Mutating a nanobody against ferrous iron transport protein A

The target, ferrous iron transport protein A, has this sequence: MIPLIFAKSGDRVRIMRITGGRRCFYRLMQMGLRIGDVVEITQGGGRGPVILKKGNMRLVIGMGMAGKIWVMPLN

The binder is a nanobody, numbered sequentially along its chain, and starts as: QVQLQESGGGLVQAGGSLRLSCAASGNISSSNAAGWYRQAPGKERELVAGITGGGFPAYADSVKGRFTISRDNAKNTVYLQMNSLKPEDTAVYYCAVSNSRSGGLNYGFSYWGQGTQVTVSS

Structure prediction before any mutation:
């Protein structure tokens, strides 16, 4: 597993866990993300936010939160 | 050809500190993400700390508050400051650098060092 901030563009990843506690978990739920979701990385982390796609939704994940979401790369 | 050279490992008593260095050479951008993995005997290699090309760090829970990752882009070097070391930190530590500026630290998409042994005695 790796933090989402370190996933690369083009990856499909599964959301495995969140290390940021209750407040971070609530933020993930507000964005429509859940543990077990598979998402596609359209813009990987590096110098800015992570952009990902879940179905028809595109989501922008700030670097702080992207460092607290742990994923398993599937590709 | 890209080469990564780790240094700074060794034997230390519990509660002690070590600083690991990873010098990169060859055709690698200093803007690529870099990180430290470790592998204890009988365990899988795990990411301990990573730093983006823009300098944003992230840590595994087991080391948060004790380890600090940093980089010096002028020297093309990544550091891991390890404080308050515990026997469970004993492992071979590997430097990893992403193979592209848009790439991540996935195992199959990184350049790797040879590893440096860290042993923490009680």
């Amino acid at each position: 597993m790796i933090p989402l901030i370190f996933a690369k563009s083009g990856d499909r990843v599964r959301i495995m866990r969140i290390t940021g506690g209750r407040r971070c978990f609530y933020r993930l739920m507000q964005m429509g993300l859940r543990i077990g979701d598979v998402v596609e990385i359209t813009q990987g982390g590096g110098r800015g936010p992570v952009i990902l796609k879940k179905g028809n939704m595109r989501l922008v994940i700030g670097m702080g939160m992207a460092g607290k979401i742990w994923v398993m790369p599937l590709n | 050809q890209v080469q990564l050279q780790e240094s700074g490992g060794g034997l230390v008593q519990a509660g002690g500190s070590l600083r690991l260095s990873c010098a990169a050479s060859g055709n690698i951008s200093s803007s690529n993400a870099a990180g430290w993995y470790r592998q204890a005997p009988g365990k899988e290699r795990e990411l301990v700390a990573g730093i983006t090309g823009g300098g944003f760090p992230a840590y595994a829970d087991s080391v948060k508050g004790r380890f600090t990752i940093s980089r010096d882009n002028a020297k093309n070097t990544v550091y891991l400051q390890m404080n308050s070391l515990k026997p469970e930190d004993t492992a071979v530590y590997y430097c990893a650098v992403s193979n592209s500026r848009s790439g991540g630290l996935n195992y199959g998409f990184s350049y790797w060092g040879q590893g440096t042994q860290v042993t923490v005695s009680s």

All structures and binding changes here are predicted by computation, not observed in experiments.

Where the first trial makes T52Y+G53Y+F56L+F109M, the binder's predicted affinity falls sharply. In the starting design, CDR2 residue T52 packs against target F6 and G46 and hydrogen-bonds to the G46 backbone, while binder F56 rests on target M63 and G64. The variant has no reliable pose. Tyrosines may crowd CDR2, but no single mutation can be blamed.

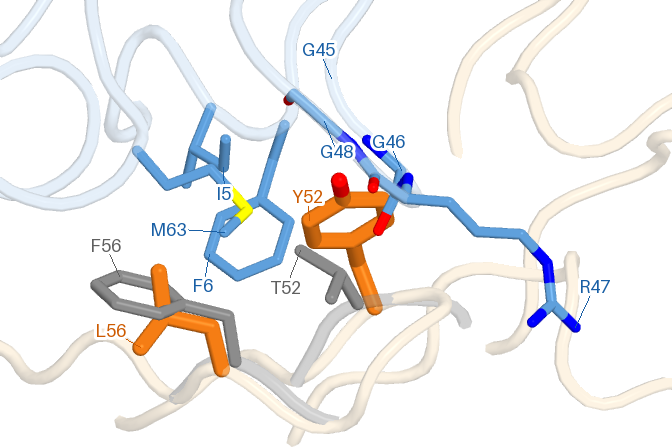
T52Y and F56L overlaid on the starting pose near target F6, G46 and M63, with old side chains gray, new ones orange and target residues blue. In every panel, a dashed line is a polar contact in that particular model; the text follows the consensus of the predictions, so the two can differ.

Relative to the starting design, N106R is predicted to bind better. The CDR3 asparagine hydrogen-bonds to target D11 and packs on P73. Arginine keeps the packing, forms a salt bridge with D11 and hydrogen-bonds to the backbone of target N75. Its reach and charge appear to outweigh the nearby positive charge of target K8. This variant becomes the current lead.

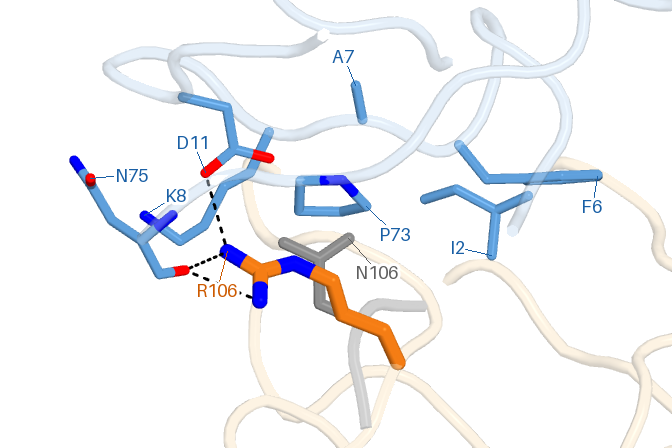
N106R with target K8, D11, P73 and N75.

Binding by the Y59L variant is predicted to trail that of the current lead. Tyrosine and leucine alike only graze target W70 from CDR2, so the contacts do not explain the loss. The tyrosine stays.

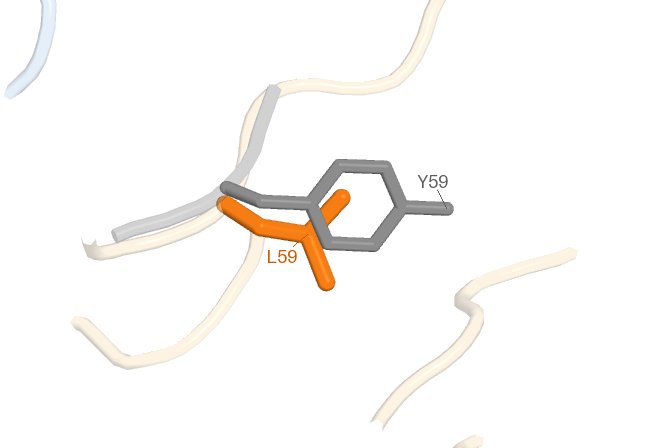
Y59L, with no target residue close enough to be drawn.

The binder with G54Y+Y59T+G103D+F109R is expected to bind far less avidly than the current lead. New contacts do form: binder Y54 packs on target G46 and R47, D103 packs on target K8, and R109 makes a salt bridge with target D11. However, R109 puts a positive charge beside K8, where phenylalanine offered neutral packing, and binder A58 loses contact with target F6. Added contacts need not mean a better interface, and the set is dropped.

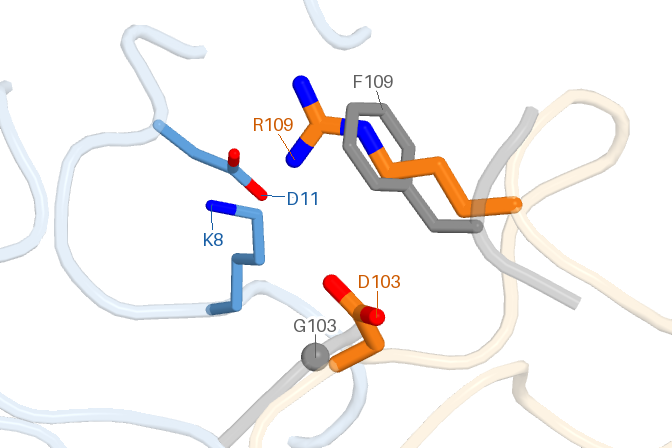
F109R and G103D with target K8 and D11.

The variant F56W+A58L+Y59A+S102Y brings a large predicted loss of affinity, with no dependable pose. In the current lead, the small binder A58 fits against target P3, F6 and G67, and F56 covers target M63 and G64. Enlarging both could overfill this side of the interface, though the other mutations may contribute.

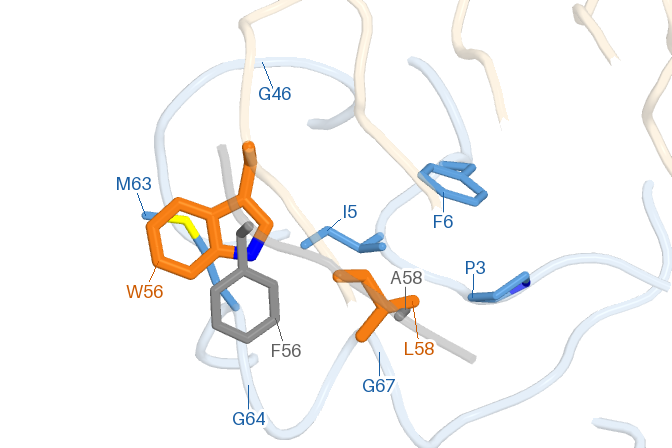
A58L and F56W with target P3, F6, M63, G64 and G67.

Where T52Q+G54D+R101W+R106N is introduced, modelled affinity drops steeply and the pose becomes uncertain. The set removes binder R101 from beside the like-charged target R47, which might seem helpful. It also gives up the R106 salt bridge and replaces the compact T52 against target F6, and these effects cannot be separated.

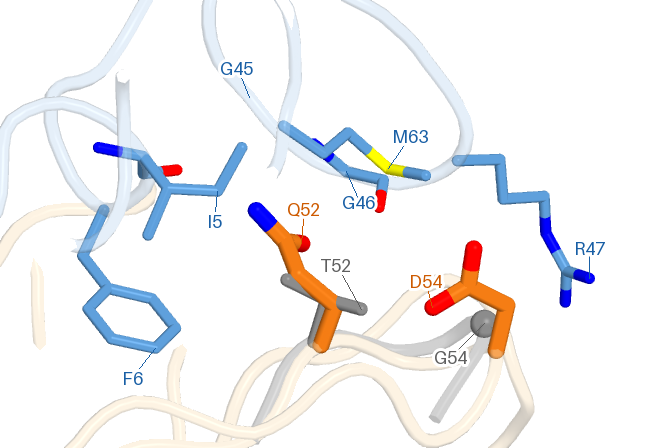
T52Q and G54D overlaid on the lead's pose near target F6, G46 and R47.

Relative to the current lead, G108L is predicted to bind better. The CDR3 glycine makes no steady contact, whereas leucine packs on target F6, plausibly burying more of its hydrophobic ring. The pose also shifts. Binder L105 gains packing on target I2 and A7 and trades its backbone hydrogen bond to F6 for one to D11. Binder A58 leaves F6, and R101 is no longer close to target R47. The gain may owe something to this rearrangement, and G108L joins N106R in the current lead.

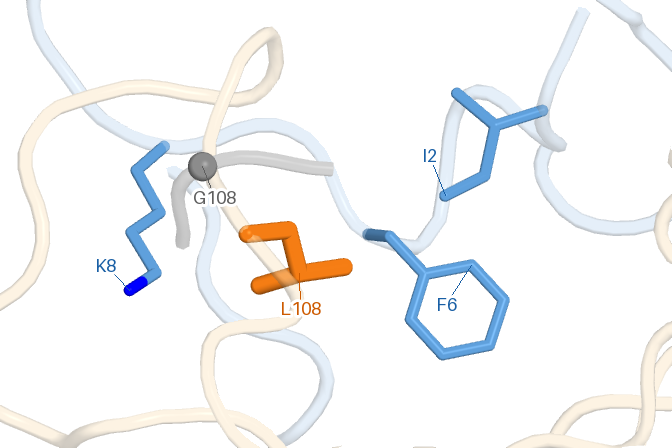
G108L with target I2, F6 and K8, the old binder overlaid on the new pose.

Binding by the S31W+I51V+G54D+L105V variant is expected to fall far short of the current lead's. The first three positions touch the target lightly, but binder L105 nestles among target I2, F6, A7 and P73. A shorter valine might fill that hydrophobic site poorly, although without a trustworthy pose this remains conjecture.

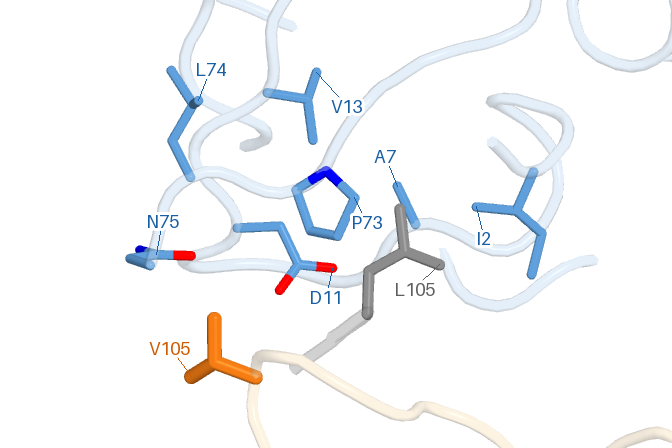
L105V overlaid on the lead's pose near target I2, A7, D11 and P73.

The binder with T52W+F56W+L105Y+L108Q is predicted to bind much less avidly than the current lead, and no convincing pose emerges. Binder T52, L105 and L108 all pack on target F6. Bulky rings at the first two and a polar amide at the third plausibly spoil that fit.

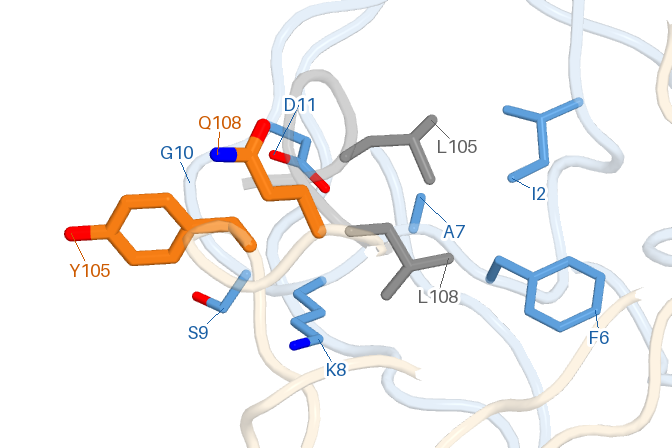
L105Y and L108Q overlaid on the lead's pose near target I2, F6, A7 and D11.

The variant S31N+G55D+G104L+S110T yields a predicted gain in affinity. In CDR1, N31 hydrogen-bonds to target R47, which the serine only brushes in the current lead. In CDR3, L104 packs on target D11 and N75, where glycine offered almost nothing. Binder positions 55 and 110 make no steady contact before or after. The new contacts are plausible sources of the gain, but neither is isolated, and all four mutations are carried forward.

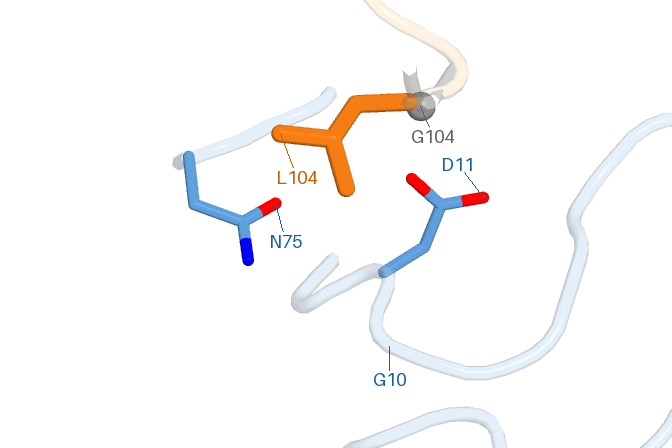
G104L with target G10, D11 and N75.

Where G50M+Y59W+G103L+L104F is made, computed affinity falls a long way, and the complex has no well-defined pose. Every side chain grows, including those replacing binder G50 next to target F6 and binder L104 against target D11 and N75. Crowding is a reasonable guess, though its location is unclear.

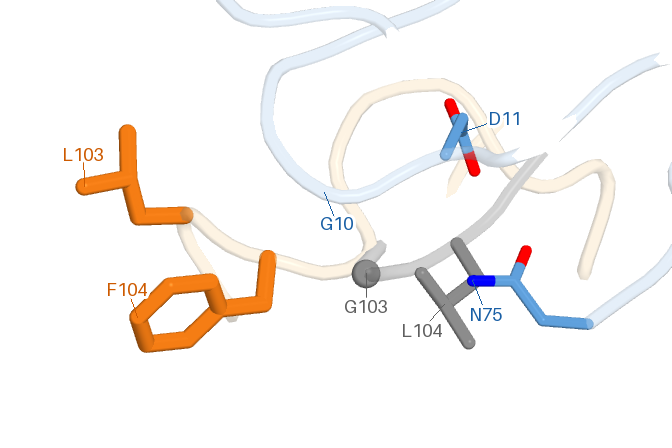
L104F and G103L overlaid on the lead's pose near target G10, D11 and N75.

Relative to the current lead, Y59F is expected to bind about the same, and it is not adopted. Both rings lightly touch target T19 and W70, though binder L104 loses its packing on target D11. Since leucine at position 59 fares worse, the six-membered ring seems to matter more than the hydroxyl, perhaps by supporting the nanobody's own structure.

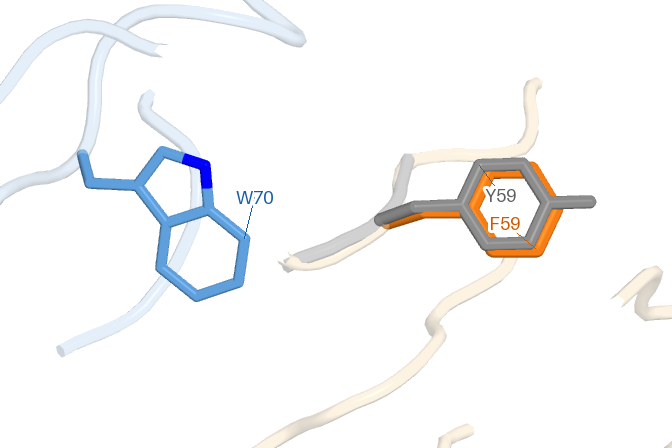
Y59F with target W70.

Binding by the G50R variant is predicted to lag far behind that of the current lead. The glycine, at the base of CDR2, just touches target F6, and the arginine variant finds no credible pose. A long, charged side chain probably has no room beside this hydrophobic patch. A residue with little contact can still be hard to replace.

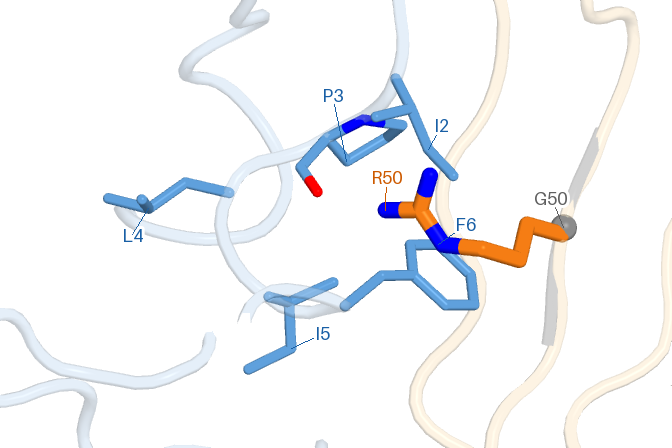
G50R overlaid on the lead's pose near target I2, P3, I5 and F6.

The binder with G53M is expected to bind about as avidly as the current lead. The glycine's backbone hydrogen bond to target R47 gives way to methionine packing on the same residue, and framework D61 gains a salt bridge with target R17. The exchange appears to be even, and glycine is retained.

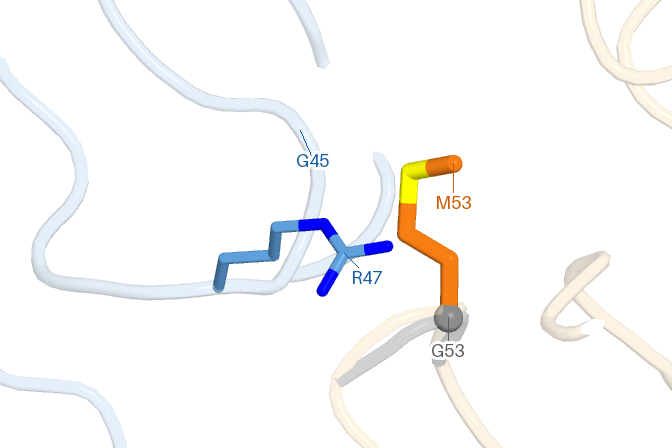
G53M with target G45 and R47.

The variant S102E leaves predicted affinity roughly level and is set aside. A glutamate in CDR3 might be expected to pair with target K8, but it scarcely reaches it. The backbone hydrogen bond to K8 passes from binder S102 to G103, which may explain why little changes.

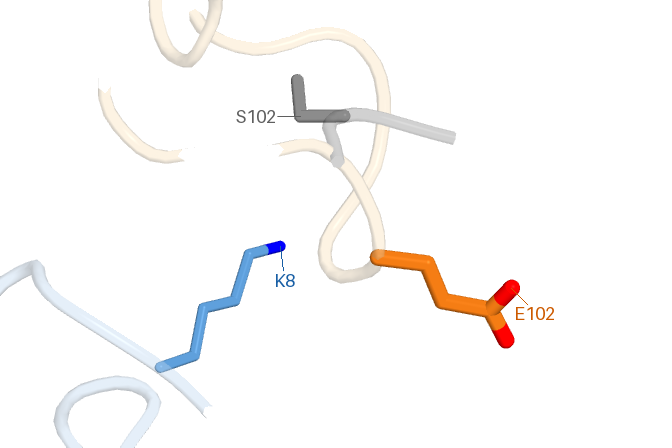
S102E with target K8, the old binder overlaid on the new pose.

Where Y59L+S102G+L104S+L108M is made, the binder's predicted affinity slips. Binder M108 keeps the packing on target F6 and adds I2, and G103 again takes over the hydrogen bond to target K8. However, S104 only skims target D11 and N75, where leucine packed. That lost packing may contribute, as may Y59L, which is unfavorable alone. The current lead stands.

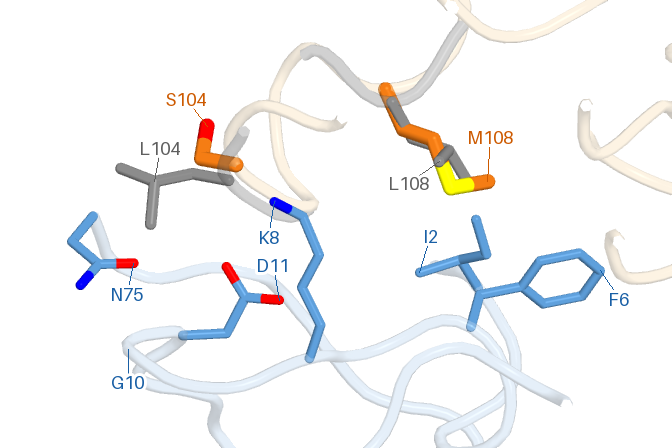
L104S and L108M with target I2, F6, D11 and N75.

Relative to the current lead, G53T is predicted to bind about equally well, and it is not taken up. The backbone hydrogen bond to target R47 is replaced by one from threonine to the target G45 backbone, and binder G54 gains a backbone bond with target G46. This target loop seems to accept several comparable arrangements.

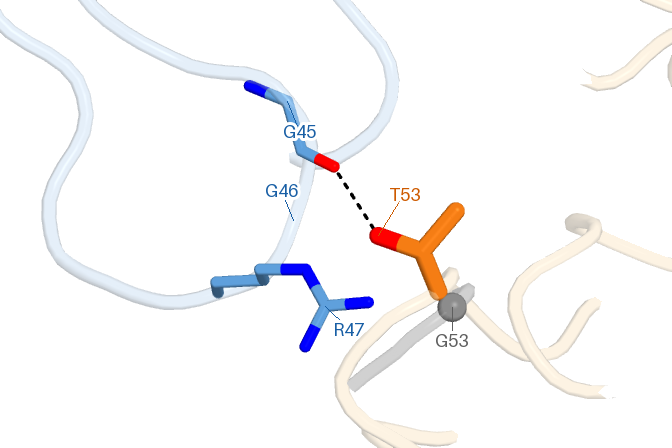
G53T with target G45, G46 and R47.

Binding by the R106N variant is predicted to be far weaker than that of the current lead, so the reversion is rejected. The arginine now hydrogen-bonds to the backbone of target P73, L74 and N75, without its earlier salt bridge. Asparagine merely packs on L74 and N75. Despite some new contacts elsewhere, binder L104 loses target D11 and N75, and L105 loses target I2. The arginine appears to anchor this stretch of CDR3.

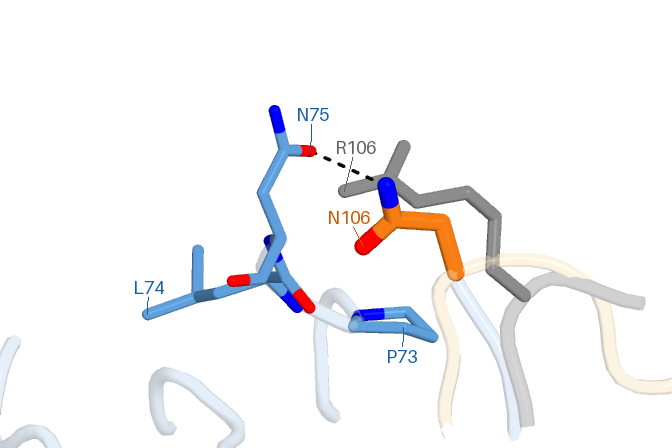
R106N with target P73, L74 and N75.

The best design carries S31N+G55D+G104L+N106R+G108L+S110T. It is predicted to bind far better than the starting design, with a confidently modelled interface, and its sequence is: QVQLQESGGGLVQAGGSLRLSCAASGNISSNNAAGWYRQAPGKERELVAGITGGDFPAYADSVKGRFTISRDNAKNTVYLQMNSLKPEDTAVYYCAVSNSRSGLLRYLFTYWGQGTQVTVSS

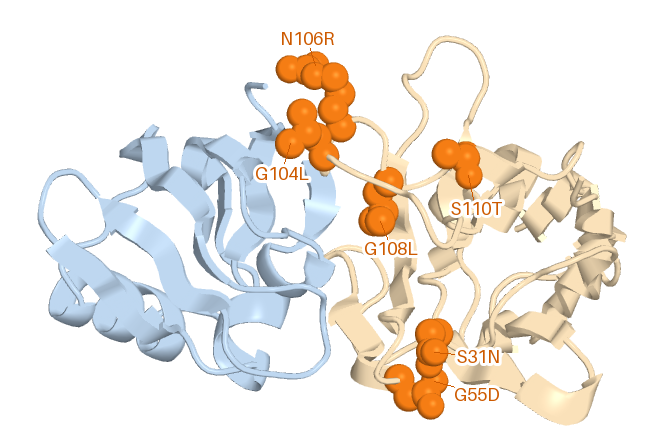
The whole final complex, with the target pale blue, the binder pale orange and side chains that differ from the start as orange spheres.

For this target, the predictions favor a close hydrophobic fit around its F6, supplied by binder A33, T52, L105 and L108, with L105 also reaching target I2, A7 and P73. They favor arginine at binder position 106, long enough to hydrogen-bond to the backbone of target residues 73 to 75. Leucine at 108 and arginine at 106 have the support of single mutations. Leucine at 104 against target D11 and N75, and a hydrogen-bonding asparagine at 31 facing target R47, are supported only as part of a set.

The rest of the modelled interface keeps binder F56 on target M63, a small A58 against target P3 and G67, and framework L47 and A60 on target W70. Binder position 59 prefers tyrosine or phenylalanine to leucine, while 53 tolerates methionine or threonine and 102 tolerates glutamate, all without gain. The predictions argue against arginine at position 50, a return to asparagine at 106, and enlarging several closely fitted side chains at once.